Substitutions in a minibinder against a lamprey variable lymphocyte receptor

The target is the variable lymphocyte receptor B cassette from Petromyzon marinus.

Target sequence: NEVDCQSKGLQAVPPGIPVDTAMLRLDFNKFKSLDATAFEDLGSVTYLGLESAGIESLSEGVFDHFPNLQSLWLNRNVLATLPLGVFDRLTQLDKLYLGTNQITSLPTTVFDRLTQLDKLYLGTNQITSLPT

Starting binder sequence: MTKEEVLEAAKKLFFEIYRRVFAKKVKGPILTARAVEKNGVVYVELELRRPGESEPFLKMPLRYPLN

All structures, and all verdicts on whether binding strengthens, weakens or holds, are computed rather than measured.

1. Substituting R to F at position 63, on the binder's third strand, is predicted to leave binding about the same. The arginine only grazes target N125, Q126 and I127, and the phenylalanine finds no lasting partner, while binder L13 loses contact with target L130. This side chain appears to contribute little, and the starting sequence remains the working design.

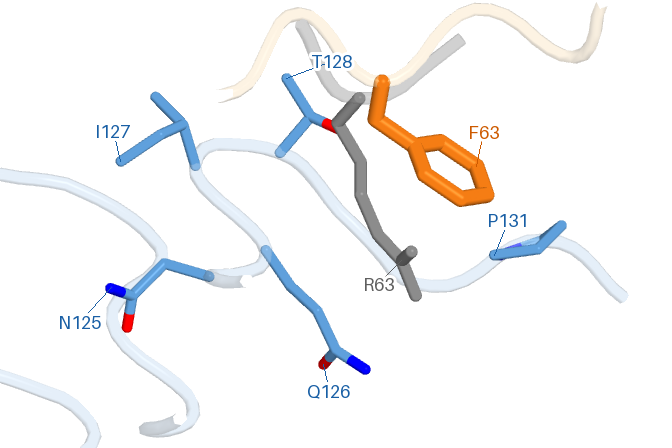
R to F at position 63 near target N125, Q126 and I127, with the old side chain gray, the new one orange and target residues blue. These views use one predicted model apiece and draw its polar contacts as dashes; the discussion ignores those that don't recur across predictions.

2. Two substitutions in the first helix, A to M at position 10 and R to Y at position 20, are together predicted to impair binding. Binder A10 lightly brushes target I127, whereas binder R20 rests against target T108 and forms a salt bridge with D112. The variant cannot be placed reliably on the target. Losing the charge pair is a plausible cause, but the bulkier methionine may also matter. Neither is kept.

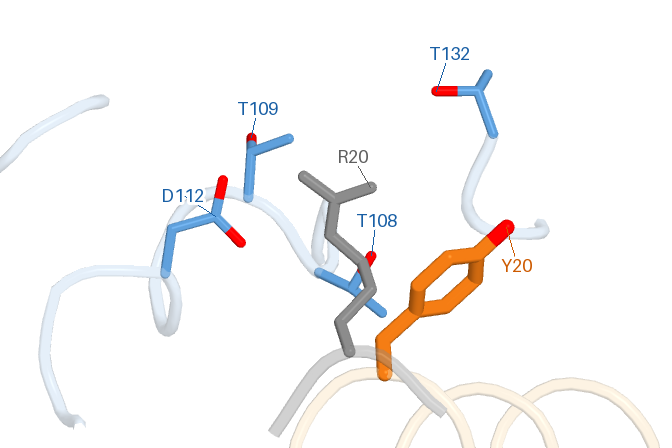
R to Y at position 20, beside target T108, T109 and D112.

3. Combining K to E at position 12 with K to L at position 25 is predicted to destabilize the complex. Binder K12, in the first helix, scarcely reaches target L130, but the binder's loop residue K25 hydrogen-bonds to the backbone of target T115 and L117. A leucine side chain cannot donate such bonds. With no dependable model of the variant, that loss cannot be separated from the charge reversal at position 12, and both lysines stay.

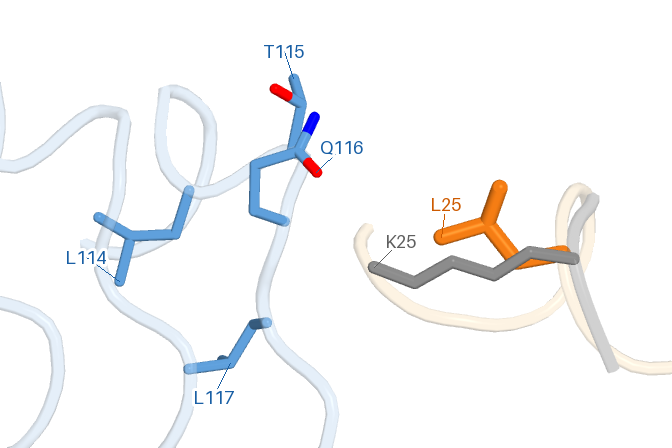
K to L at position 25, with target L114, T115, Q116 and L117.

4. F to G at position 22 is predicted to impair binding severely. In the working design, this residue of the first helix lays its ring against target L117 and L120. Glycine removes that nonpolar surface and also tends to weaken helices, and either effect could explain why no credible bound arrangement emerges. The binder retains F22.

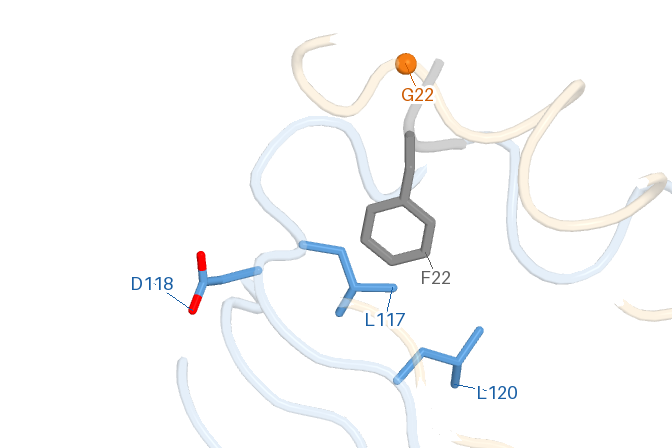
F to G at position 22, overlaid on the earlier design's pose near target L117, D118 and L120.

5. One residue earlier, V to P at position 21 is predicted to destabilize the complex greatly. Binder V21 sits against the hydrophobic side chains of target F111 and L117, while the proline variant has no well-defined placement. Proline lacks the amide hydrogen needed for helical hydrogen bonding, so it may distort the segment that presents both positions 21 and 22. The substitution is discarded.

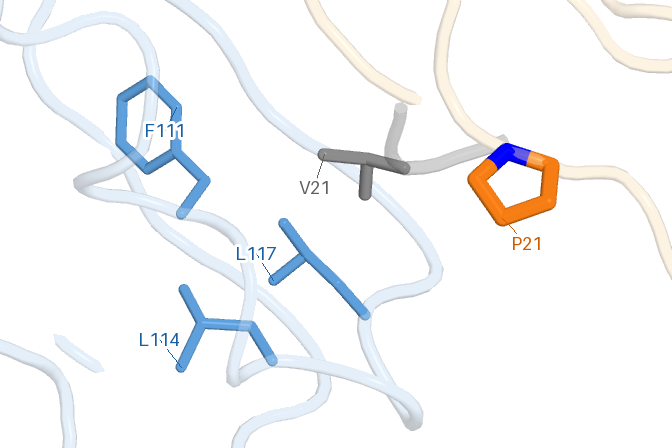
V to P at position 21, overlaid on the earlier design's pose near target F111, L114 and L117.

6. The design with I to Q at position 17 is predicted to impair binding. From the first helix, binder I17 meets the ring of target F111. Glutamine brings a polar amide to this nonpolar contact and probably sheds water without gaining a suitable partner, although the model is too uncertain to show its contacts. The working design is unchanged.

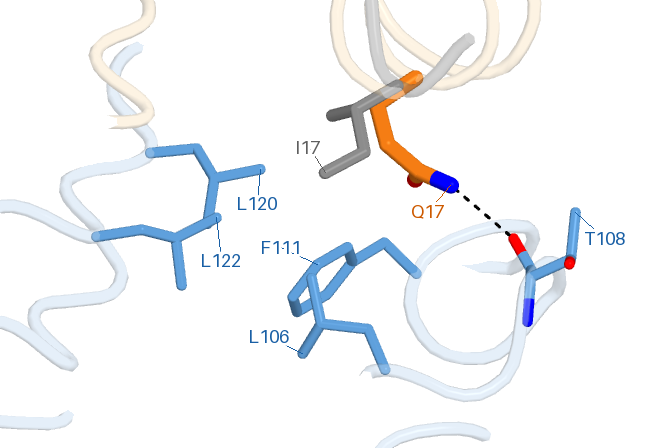
I to Q at position 17, among target L106, F111, L120 and L122.

7. I to A at position 17 is likewise predicted to destabilize the complex, and again no trustworthy bound structure results. Alanine is nonpolar and suits a helix, but is probably too short to replace the isoleucine against target F111. Taken with the glutamine result, this suggests that the position needs both bulk and hydrophobicity. Binder I17 stays.

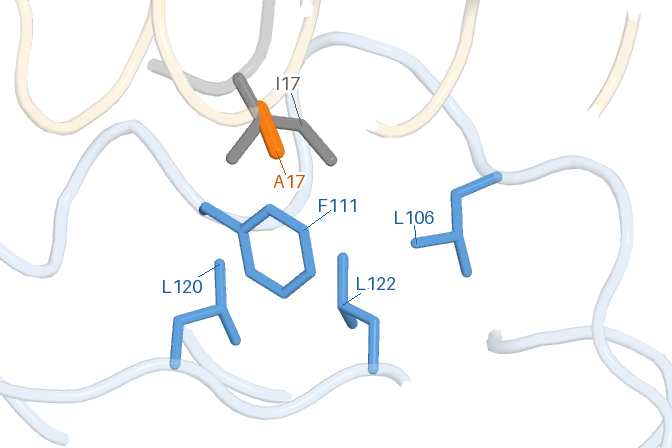
I to A at position 17, with target L106, F111, L120 and L122.

8. Pairing P to I at position 56 with F to Q at position 57 has little predicted effect on binding. In the loop before the third strand, binder P56 leans on target Y121 and makes a backbone hydrogen bond to it, whereas I56 merely skims target K119. Binder Q57 preserves the main-chain hydrogen bond with target L120, which may explain the tolerance there. Elsewhere, binder K12 and I17 gain contacts with target P131 and T108, respectively, while binder L13 and F22 lose theirs with target L130 and L117. Gains and losses may offset each other, and the pair is not adopted.

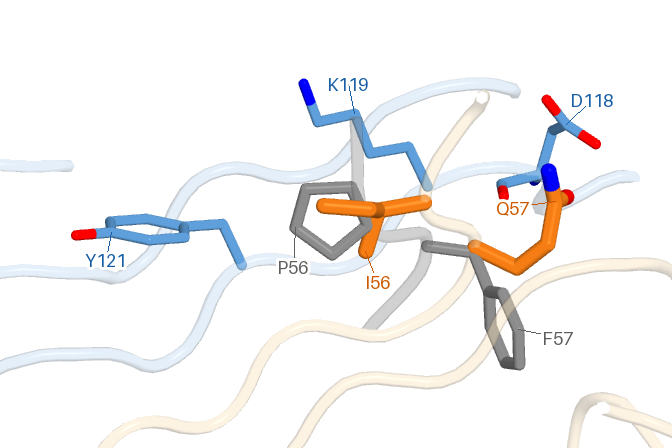
P to I at position 56 and F to Q at position 57, near target D118, K119 and Y121.

9. Made together, F to Y at position 22 and R to Y at position 50 are predicted to impair binding greatly. The first adds a hydroxyl to a ring that lies against target L117 and L120, and the second removes the binder loop's salt bridge with target D118. Both could be costly, but the variant's placement is unresolved and neither can be singled out. Both are dropped.

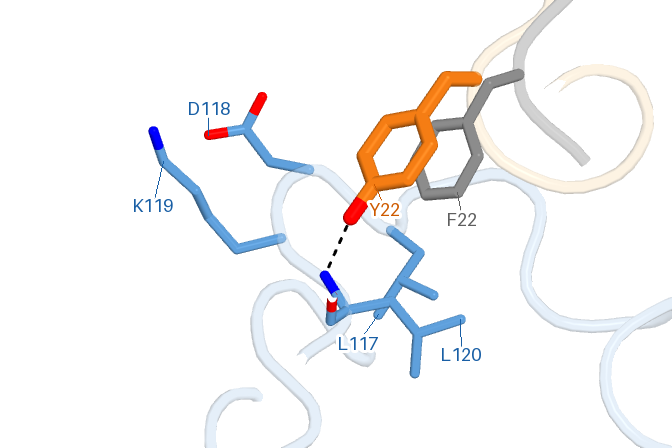
F to Y at position 22, beside target L117, D118, K119 and L120.

10. I to K at position 17, accompanied by P to V at position 56, is predicted to destabilize the complex severely. No reliable geometry is obtained. A charge beside target F111 would plausibly be unfavorable, consistent with the other replacements of binder I17, but the valine may also disturb the contact that binder P56 makes with target Y121. The working design stands.

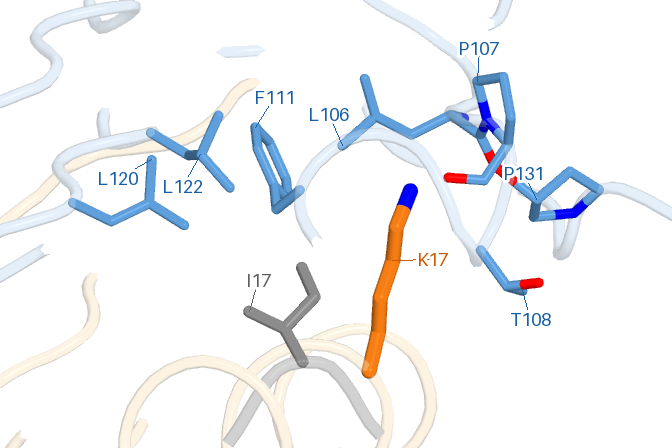
I to K at position 17, overlaid on the earlier design's pose among target L106, F111, L120 and L122.

11. When R to Y at position 50 is joined by F to W at position 57, binding is predicted to be greatly impaired. The charge facing target D118 disappears, and a larger ring is placed on the binder residue whose backbone pairs with target L120. The new contacts cannot be established. Glutamine is tolerated at position 57 in design 8, but that need not extend to tryptophan, so the cause remains open. Neither substitution is retained.

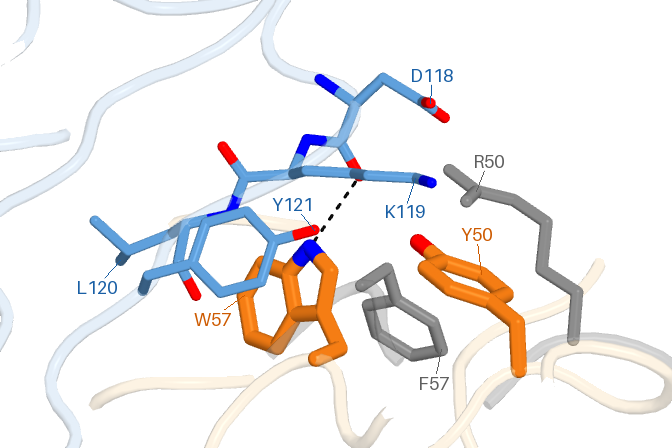
R to Y at position 50 and F to W at position 57, with target D118, K119, L120 and Y121.

12. P to S at position 61, on the third strand, is predicted to improve binding greatly. Binder P61 simply rests against target G123. Serine keeps that contact and adds main-chain hydrogen bonds with target T124 and N125. Replacing proline restores an amide hydrogen and relaxes the backbone, which probably lets the strand pair further along the target. Binder K12 and Y64 also gain contacts with target P131 and T128, respectively, while binder L13 loses target L130. This becomes the working design.

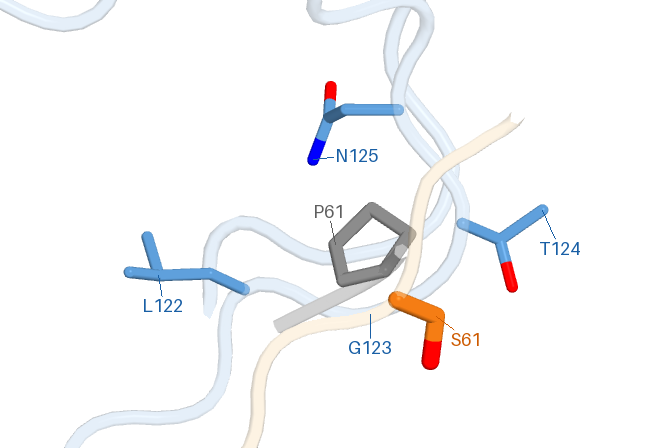
P to S at position 61, alongside target L122, G123, T124 and N125.

13. On this new background, K to R at position 12 leaves the predicted stability of the complex essentially unchanged. Both side chains lie against target P131, and arginine adds a hydrogen bond to its backbone. The bond brings no evident benefit, perhaps because water competes for it near the end of the target chain. The binder keeps K12.

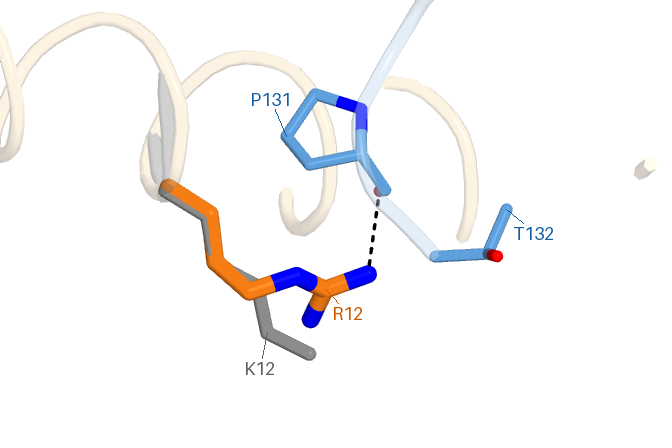
K to R at position 12, near target P131 and T132.

14. Introduced alone, R to Y at position 50 is predicted to destabilize the complex. Binder R50 forms both a salt bridge with target D118 and a hydrogen bond to its backbone. Tyrosine still hydrogen-bonds to D118 but offers no positive charge, and a salt bridge between binder E55 and target K119 is lost as well. A neutral donor thus seems a poor replacement for the charge pair, and the arginine stays.

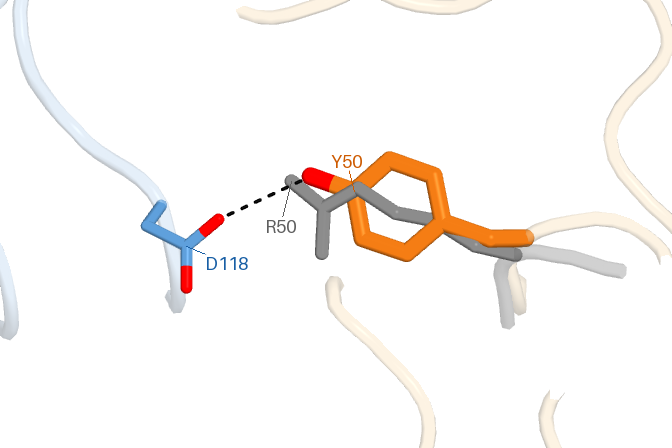
R to Y at position 50, with target D118.

15. The combination of P to L at position 56 and L to V at position 58 is predicted to impair binding. Binder L56 still touches target Y121 but lacks the backbone hydrogen bond that proline makes. On the third strand, the shorter valine hardly reaches target L120, against which binder L58 normally sits. Since design 8 loses the same hydrogen bond without a net penalty, position 58 is a reasonable suspect, though no design isolates it. The pair is set aside.

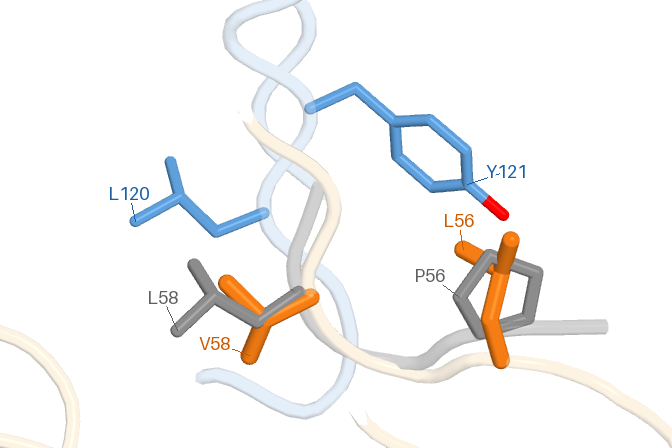
P to L at position 56 and L to V at position 58, beside target L120 and Y121.

16. Two substitutions on the third strand, K to Y at position 59 and R to S at position 63, are predicted to stabilize the complex. Binder Y59 keeps the main-chain hydrogen bonds with target L120 and L122 and the contact with Y121, and it also reaches target G123, which binder S61 no longer covers. Binder R63 has a main-chain bond with target N125 in the working design, whereas S63 only brushes target N125, I127 and T128. The broad aromatic surface may account for the gain, but the two effects are not separated. Both enter the working design.

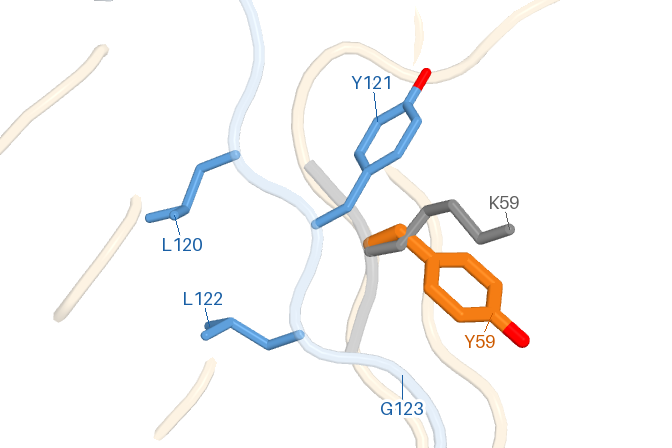
K to Y at position 59, alongside target L120, Y121, L122 and G123.

17. With S to A at position 63, binding is predicted to hold steady. The serine's faint contacts with target N125, I127 and T128 shrink to a marginal approach to N125. As in design 1, the side chain here seems to matter little, and the binder retains S63.

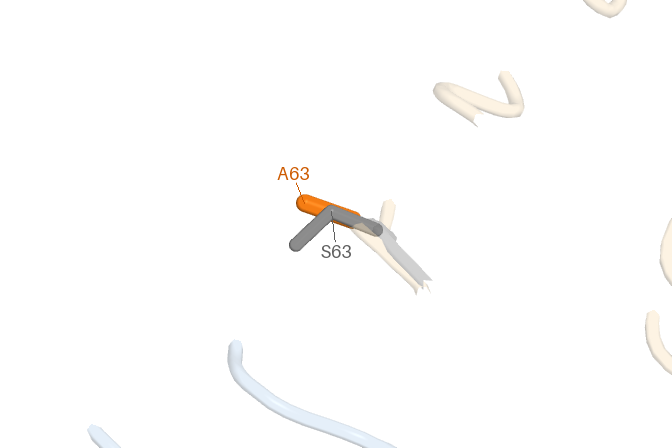
S to A at position 63, with no target residue close enough to be drawn.

The best design overall is design 16, which carries K to Y at position 59, P to S at position 61 and R to S at position 63. Its interface is modelled with confidence, and it is predicted to bind far better than the starting design.

Final binder sequence: MTKEEVLEAAKKLFFEIYRRVFAKKVKGPILTARAVEKNGVVYVELELRRPGESEPFLYMSLSYPLN

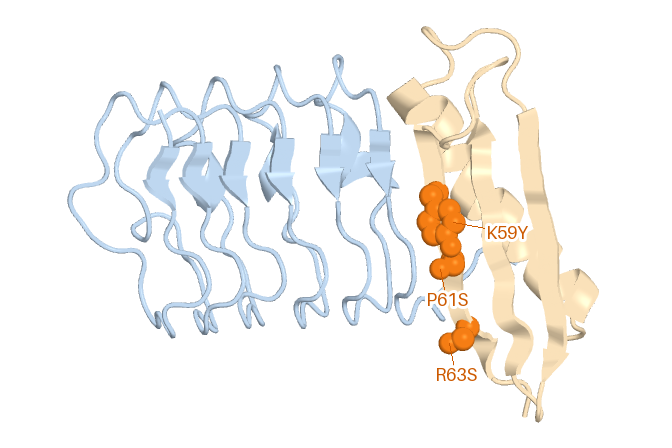
The whole final complex, with the target pale blue, the binder pale orange and the side chains that differ from the start shown as orange spheres.

Against this target, the predictions favor a binder strand whose backbone pairs with the stretch from target L120 to T124, through binder positions 57, 59 and 61. Serine in place of proline at position 61 gives the clearest gain, apparently by freeing the backbone to hydrogen-bond. Tyrosine at position 59 is favored in combination with serine at 63, a position that otherwise appears permissive. Between the pairing residues, nonpolar binder L58, M60 and L62 meet target L120, L122 and I127, respectively.

On the binder's first helix, the predictions favor keeping the hydrophobic I17, V21 and F22, which face the target surface around T108, L117 and L120. They also favor the surrounding positive side chains: most clearly binder R50 opposite target D118 and, on the evidence of paired substitutions only, binder R20 opposite target D112 and binder K25 at the backbone of target T115 and L117. In the binder, they argue against small or polar residues at position 17, proline at 21 or 61, glycine at 22, an uncharged tyrosine at 50 and, more tentatively, a shorter side chain at 58.